Scientist: The target is the reverse transcriptase RNase H-like domain-containing protein from Chenopodium quinoa.

Target sequence: MTPPLLSKTADGKSLQLYLAVSTQAVSAVLAREAESQQLPVYYISKTLLSVETRYSSLEKLVLALVVASRKIRHYFETHPIVVKTNYSVKVVLRRPELTG

Starting binder: GPPLLSKKEQKMAEKLLKSQQSDESGFPSVKIKIPKEFIENPNRKNIRKLKKIFRKELKKAARENGLAVDLELDDDDDDDD

Backbone model:
Amino acid sequence: MTPPLLSKTADGKSLQLYLAVSTQAVSAVLAREAESQQLPVYYISKTLLSVETRYSSLEKLVLALVVASRKIRHYFETHPIVVKTNYSVKVVLRRPELTG
Amino acid sequence: GPPLLSKKEQKMAEKLLKSQQSDESGFPSVKIKIPKEFIENPNRKNIRKLKKIFRKELKKAARENGLAVDLELDDDDDDDD
């Protein structure tokens, strides 16, 4: 018996949900962190309906999150879930007090 | 125990994780709780409502790290309260 790449999650420990979107699909990986590595626990993929393909990128990310929460609801109810995404979010590195 | 993922699914998951790991630039992680009605009925209106919640949580997380946040504009305006 080989050890599985997917380890059983520890109760109460944070899990990471990685979201990815494309023009035609959304996908998600539920992962846990072990020794600075991300180990996949679950994978979800959904081909978008025609109307969904026209959603904005942020709307597709939200859809991915909803799809994941339905598929792995148990983990959402029993673990803190930290959402991570490759969505292009511009974060301006400014300190509000320093700007004139 | 048995694997939770097929070989194909595991390969896809690993590919996704590797692509995301190259993007760990210190962007704040978002903790969010999804209301049940949005899970049960994911129509366009409920997706838009959850988008506003998600934007607010992104701004909150960025502020807690001392960053100003400019999110990309979506096709929906924010309707401002």
């Amino acid at each position: 018996m080989t050890p599985p790449l997917l380890s059983k999650t520890a109760d109460g420990k944070s899990l990471q949900l990685y979201l990815a979107v494309s023009t035609q699909a959304v996908s998600a990986v539920l992962a846990r962190e072990a020794e600075s590595q991300q180990l996949p626990v679950y994978y979800i993929s959904k081909t978008l309906l025609s109307v969904e393909t026209r959603y904005s990128s942020l709307e597709k990310l939200v859809l991915a999150l909803v799809v994941a929460s339905r598929k792995i609801r148990h983990y959402f109810e029993t673990h803190p879930i930290v959402v991570k995404t490759n969505y292009s979010v511009k974060v301006v590195l400014r300190r509000p007090e320093l700007t004139g | 125990g048995p694997p939770l993922l097929s070989k194909k699914e595991q390969k896809m998951a690993e590919k996704l994780l590797k692509s995301q790991q190259s993007d760990e630039s210190g962007f704040p992680s978002v903790k969010i709780k999804i209301p049940k009605e949005f899970i049960e009925n994911p129509n366009r209106k409920n997706i838009r409502k959850l988008k506003k919640i998600f934007r607010k949580e992104l701004k909150k997380a960025a502020r807690e790290n001392g960053l100003a946040v400019d999110l990309e504009l979506d096709d929906d305006d924010d309707d401002d309260d």

Colleague: All structures and outcomes here are a model's predictions, unverified by measurement.

Scientist: Are Phe27→Val and Pro28→Leu in the binder bad news for binding?

Colleague: No, they're predicted to be good news, and this mutant becomes the reference. Val27 trades the target's Val89 and Val91 for Lys84, while Leu28 gains a backbone hydrogen bond with target Thr85. Proline has no amide hydrogen to donate, so replacing it may improve strand pairing, though neither change is tested alone.

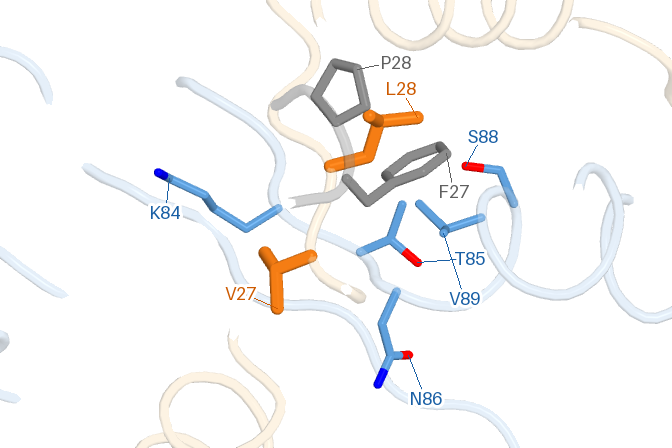
Phe27→Val and Pro28→Leu near target Lys84, Thr85 and Val89, with old side chains gray, new ones orange and target residues blue. Each close-up shows one of several predicted models, with close polar atoms joined by dashes; some don't hold up in repeat predictions, and the text doesn't count them.

Scientist: How would you describe the impact of Leu28→Phe with Ile39→Ala?

Colleague: Negative, most likely. Phe28 touches target Val89 but loses the backbone bond to Thr85. Ala39, in the binder's second helix, keeps a backbone bond to target Arg70 but gives up packing against Ser69, Arg70 and Arg73. Either loss could matter.

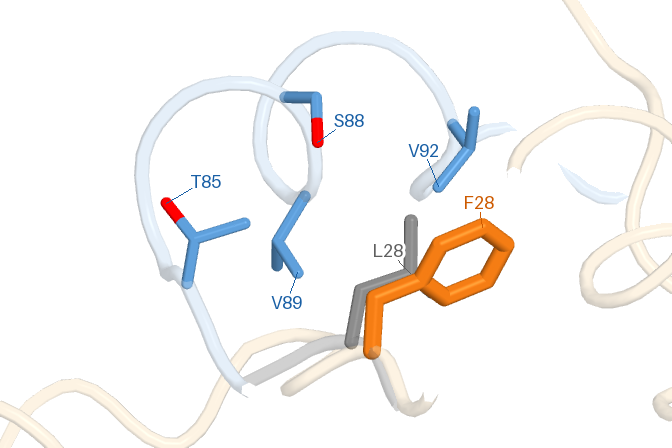
Leu28→Phe near target Thr85 and Val89.

Scientist: Would Leu16→Arg with Asp74→Leu make the binder better?

Colleague: Probably not; it looks worse. Leu16, in the binder's first helix, rests on target Ala20, Ser27 and Val29, whereas Asp74 only grazes the target. The mutant cannot be placed reliably, so I can only infer that a charge suits Leu16's largely nonpolar patch poorly.

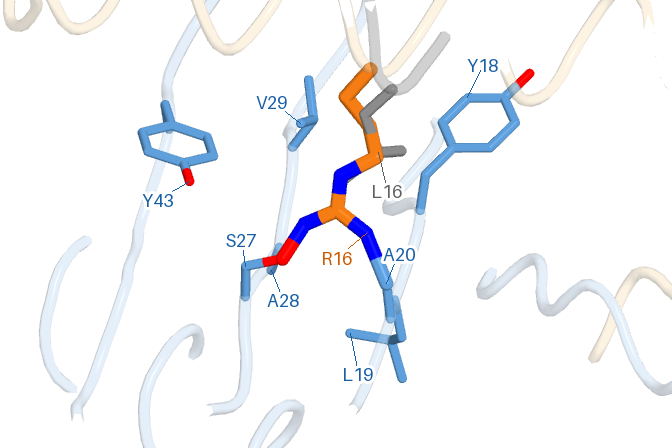
Leu16→Arg near target Ala20, Ser27 and Val29.

Scientist: If Leu16→Ala and Leu58→Ile were made, would binding suffer?

Colleague: Yes, it's expected to suffer. Ala16 just brushes target Val29, apparently too short to cover the patch that leucine fills. Binder position 58 makes little contact either way.

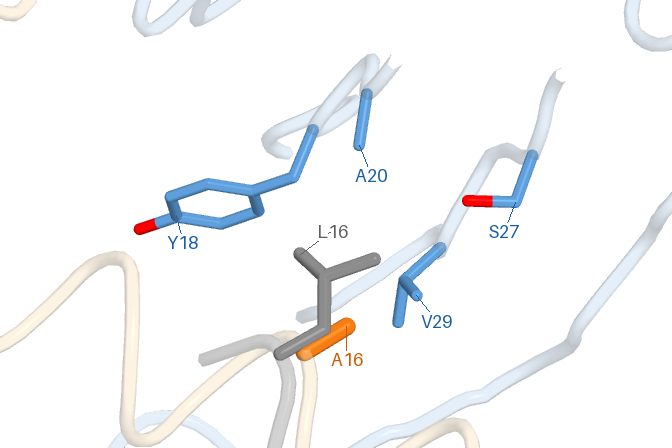
Leu16→Ala near target Ala20, Ser27 and Val29.

Scientist: Is the effect of Val27→Tyr, Ile39→Val, Lys49→Arg and Asp74→Glu on affinity positive, negative or null?

Colleague: Negative, as modelled. Tyr27 adds contact with target Asn86, but the shorter Val39 loses target Arg73 and the backbone bond to Arg70, which may outweigh that gain. Binder positions 49 and 74 stay largely clear of the target.

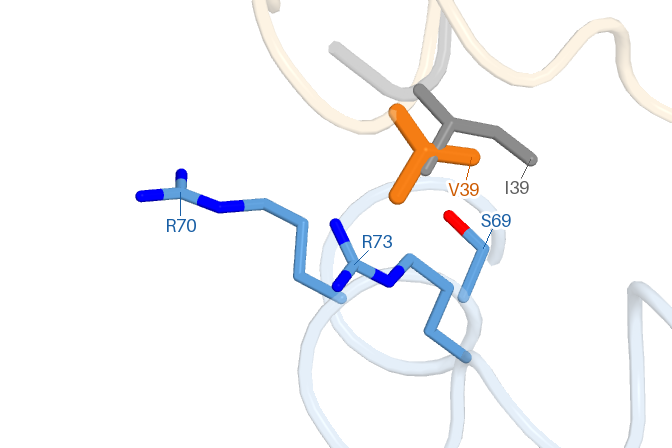
Ile39→Val near target Ser69, Arg70 and Arg73.

Scientist: Is the mutant with Ala13→Asn and Pro42→Tyr a stronger binder?

Colleague: No, it's predicted to be far weaker. In the reference, Ala13 nestles against target Val29, Pro40 and Tyr43, and Pro42 meets target Val66 and Arg70. Larger side chains may crowd either spot, but the mutant's placement is too uncertain to tell.

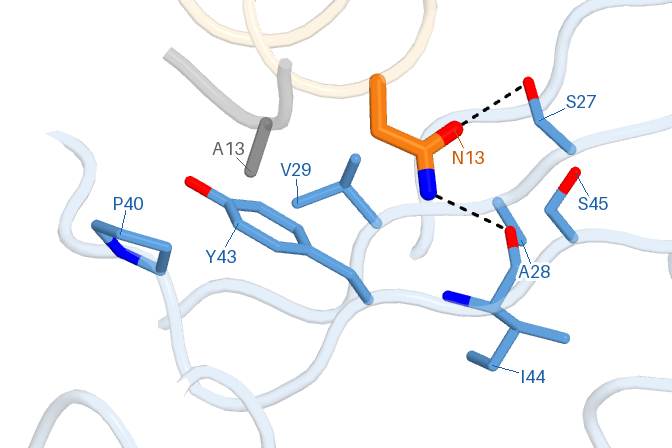
Ala13→Asn near target Val29, Pro40 and Tyr43.

Scientist: Are Gln20→Ile and Ile39→Tyr bad news?

Colleague: No, good news by prediction, so this is the new reference. Ile20 keeps contact with target Tyr18 but drops a hydrogen bond to the Leu19 backbone. Tyr39 lies against target Ser69 and Arg73, losing Arg70. Isoleucine may suit the Tyr18 ring, and an aromatic ring can sit well against arginine, but the contacts alone don't explain the gain.

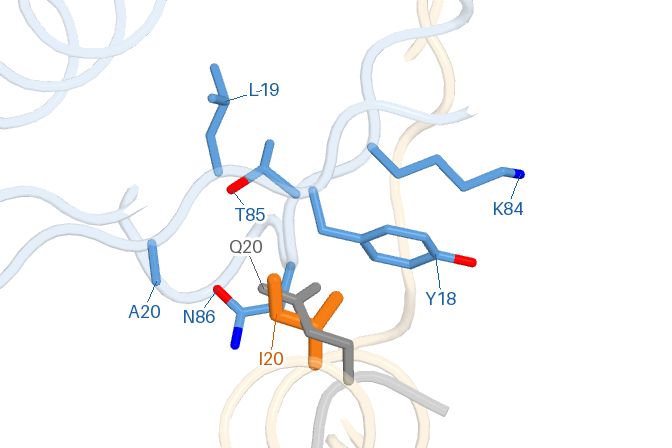
Gln20→Ile near target Tyr18 and Leu19.

Scientist: What is the impact of Leu5→Gln, Ser19→Gly, Tyr39→Arg and Phe54→Thr?

Colleague: Most likely negative. Gln5, in the binder's opening loop, hydrogen-bonds to the target's Tyr43 backbone but leaves Pro40 and Val41. Arg39 forms a salt bridge with target Glu77, yet sits near the like-charged Arg73. In the third helix, Phe54 covers target Leu61, Val62, Leu65 and Val83, while Thr54 reaches only Val62. Position 19 stays marginal. The new polar bonds seem not to repay the lost packing.

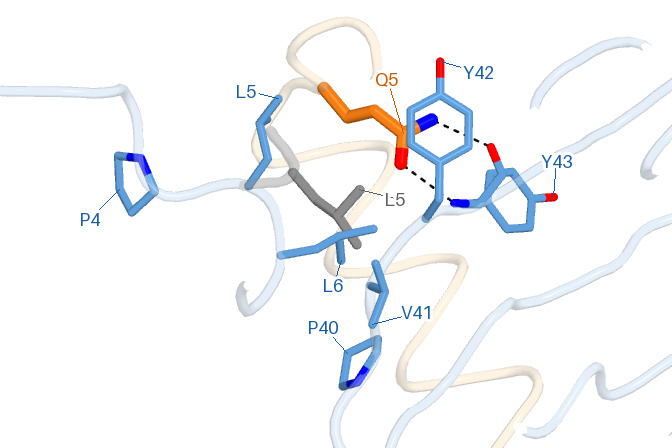
Leu5→Gln near target Pro40, Val41 and Tyr43.

Scientist: Would Leu5→Phe, Gln10→Asn, Met12→Thr and Lys51→Arg improve the binder?

Colleague: Probably not; this looks worse. Phe5 shifts from target Pro40 toward Tyr43, and Asn10 loses a faint touch on Pro40. Thr12 still meets Tyr43, and Arg51 preserves the salt bridge to target Glu59. Losing Pro40 is one possible cause.

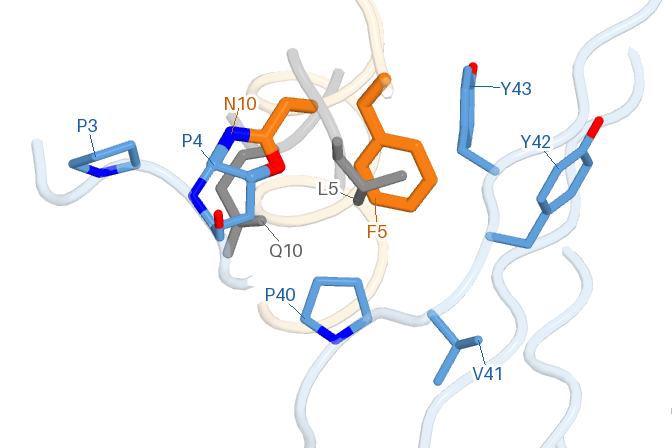
Leu5→Phe and Gln10→Asn near target Pro40, Tyr42 and Tyr43.

Scientist: Would binding suffer with Leu5→Tyr and Arg55→Leu?

Colleague: Yes, the model says it would. Tyr5 abandons target Pro40, Val41 and Tyr42 for Leu6, while Leu55 meets target Leu58 as arginine does. All three replacements of binder Leu5 lose Pro40, suggesting that leucine's shape fits best, although each comes with other changes.

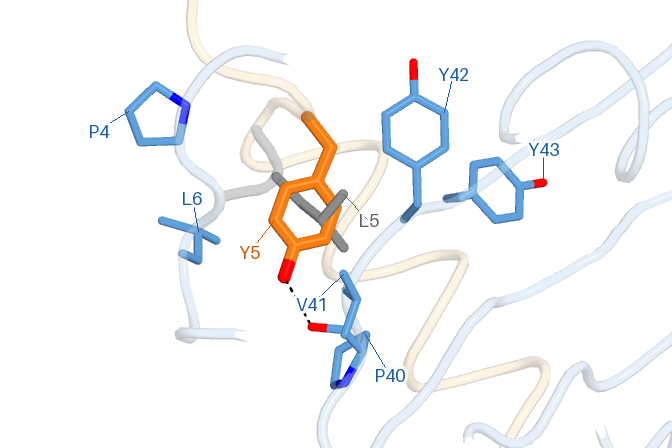
Leu5→Tyr near target Leu6, Pro40 and Tyr42.

Scientist: Is the effect of Ser6→Asn, Leu16→Gln, Val30→Thr and Phe54→Ile positive, negative or null?

Colleague: Strongly negative, in the prediction. Gln16 hydrogen-bonds to target Ser27 and the Tyr18 backbone, but puts a polar group on leucine's patch. Ile54 loses target Leu61 and Val83 while picking up Leu58. Either could be costly. Thr30 keeps its backbone pairing with Val83, and position 6 makes no lasting contact.

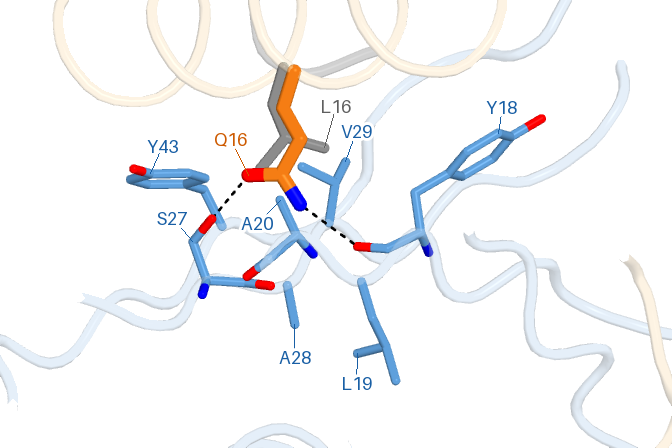
Leu16→Gln near target Tyr18, Ser27 and Val29.

Scientist: Does the mutant with Ser25→Glu, Tyr39→Val, Lys56→Arg and Leu67→Ala bind more strongly?

Colleague: No, its modelled binding is weaker. Glu25 and Ala67, both in loops, lose target Tyr87, and Ala67 also loses Leu93. Val39 regains target Arg70 but again misses Arg73, and position 56 stays off the interface. The lost packing probably adds up.

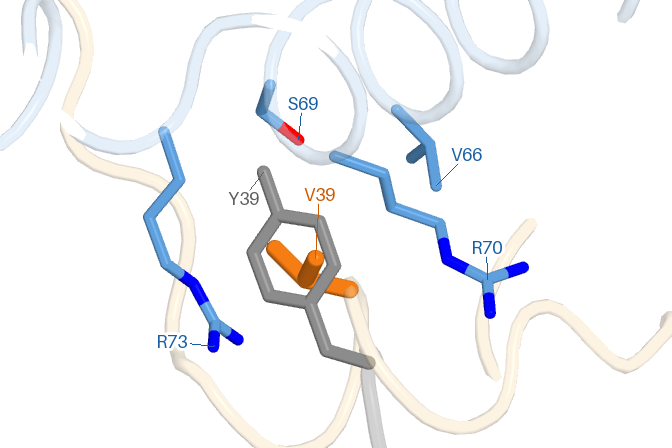
Tyr39→Val near target Ser69, Arg70 and Arg73.

Scientist: Are Glu9→Tyr and Asp70→Tyr bad news for binding?

Colleague: Yes, they're expected to be. Tyr9 meets target Tyr43 just as glutamate does. Tyr70 makes a backbone bond with target Val92 but forfeits the salt bridge to Arg94, which may be the greater loss.

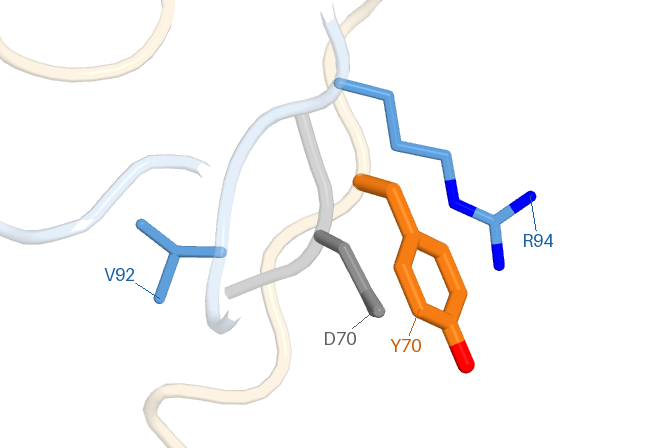
Asp70→Tyr near target Val92 and Arg94.

Scientist: How would you describe the impact of Leu4→Ser with Phe54→Leu?

Colleague: Negligible, most likely, so the reference stays. Ser4 lets go of target Pro4. Leu54 keeps target Leu61 and Val62, exchanging Leu65 and Val83 for Leu58. Unlike threonine and isoleucine, it still reaches Leu61, which may be why it is tolerated.

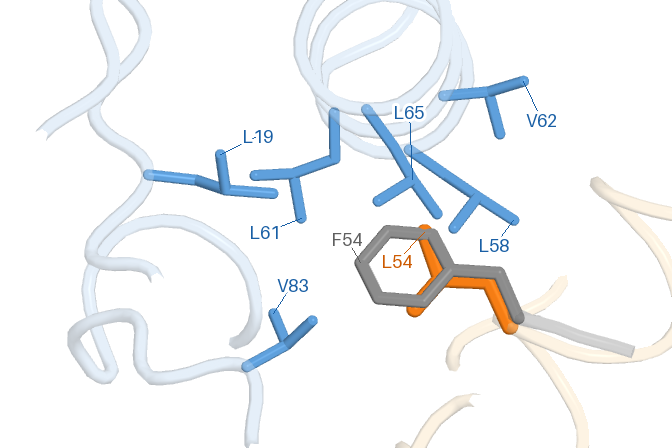
Phe54→Leu near target Leu58, Leu61 and Val62.

Scientist: Would Glu14→Leu, Leu17→Ile, Phe38→Ser and Leu58→Ile make the binder better?

Colleague: Probably, yes, and this becomes the reference. Leu14 settles on target Pro40, which glutamate only skims. Ile17 releases Pro40 but keeps target Tyr18, Val29 and Gln38. Ser38 gives up most contact with target Val66, and Ile58 remains peripheral. Nonpolar cover for Pro40 plausibly helps, though no single change can take the credit.

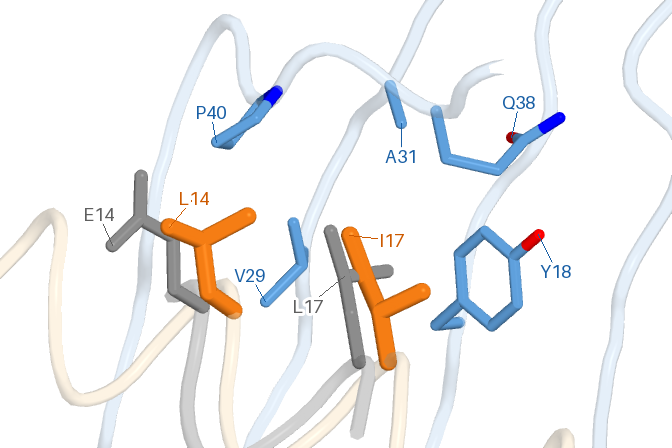
Leu17→Ile and Glu14→Leu near target Tyr18, Val29 and Pro40.

Scientist: If Pro2→Asp and Lys36→Arg were made, would binding suffer?

Colleague: Yes, it's predicted to. Asp2 loses a slight contact with target Tyr75, and binder Pro3 slips off target Tyr42. Position 36 hardly reaches target Glu77 either way. These small differences don't clearly explain the decline.

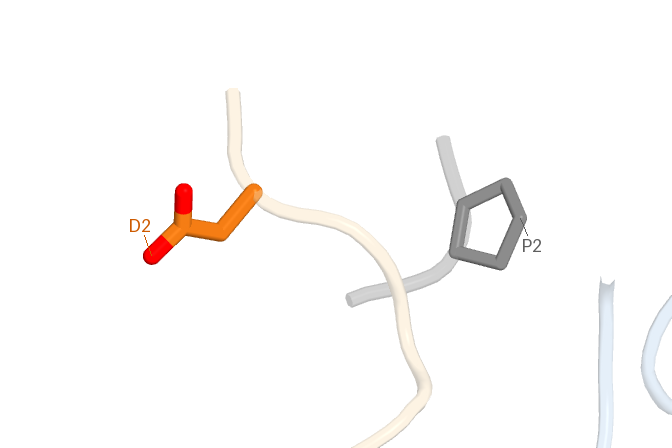
Pro2→Asp, with no target residue close enough to be drawn.

Scientist: Which design is best overall?

Colleague: The current reference, predicted to be far better than the start. It carries Glu14→Leu, Leu17→Ile, Gln20→Ile, Phe27→Val, Pro28→Leu, Phe38→Ser, Ile39→Tyr and Leu58→Ile.

Final binder: GPPLLSKKEQKMALKLIKSIQSDESGVLSVKIKIPKESYENPNRKNIRKLKKIFRKEIKKAARENGLAVDLELDDDDDDDD

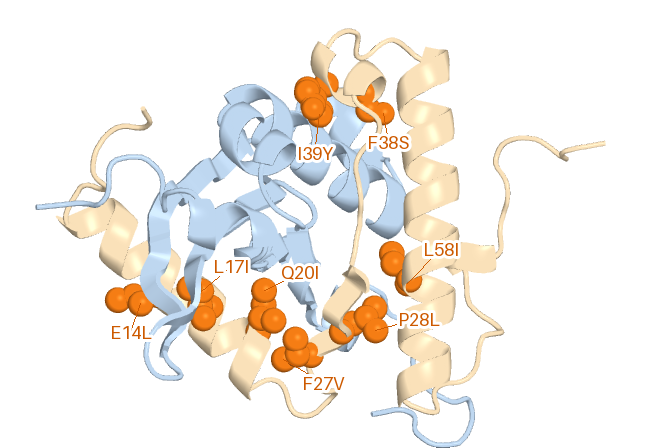
The final complex, with the target pale blue, the binder pale orange and side chains that differ from the start as orange spheres.

Scientist: What does this target want from a binder?

Colleague: The predictions favor mostly nonpolar cover for the target's sheet around Tyr18, Val29, Pro40 and Tyr43, supplied by binder Leu5, a small Ala13, Leu14, Leu16, Ile17 and Ile20. They also favor a binder strand whose positions 28 and 30 pair through the backbone with target Thr85 and Val83.

On the target's helices, they favor tyrosine at binder position 39 against Arg73, phenylalanine or leucine at 54 against Leu61, and a positive charge at 51 facing Glu59.

Since changes come in groups, the cautions are inferences: avoid polar or tiny residues at 16, aromatic rings or glutamine at 5, short or positive side chains at 39, threonine or isoleucine at 54, and enlarging 13 and 42 together. New hydrogen bonds seem a poor trade for close packing.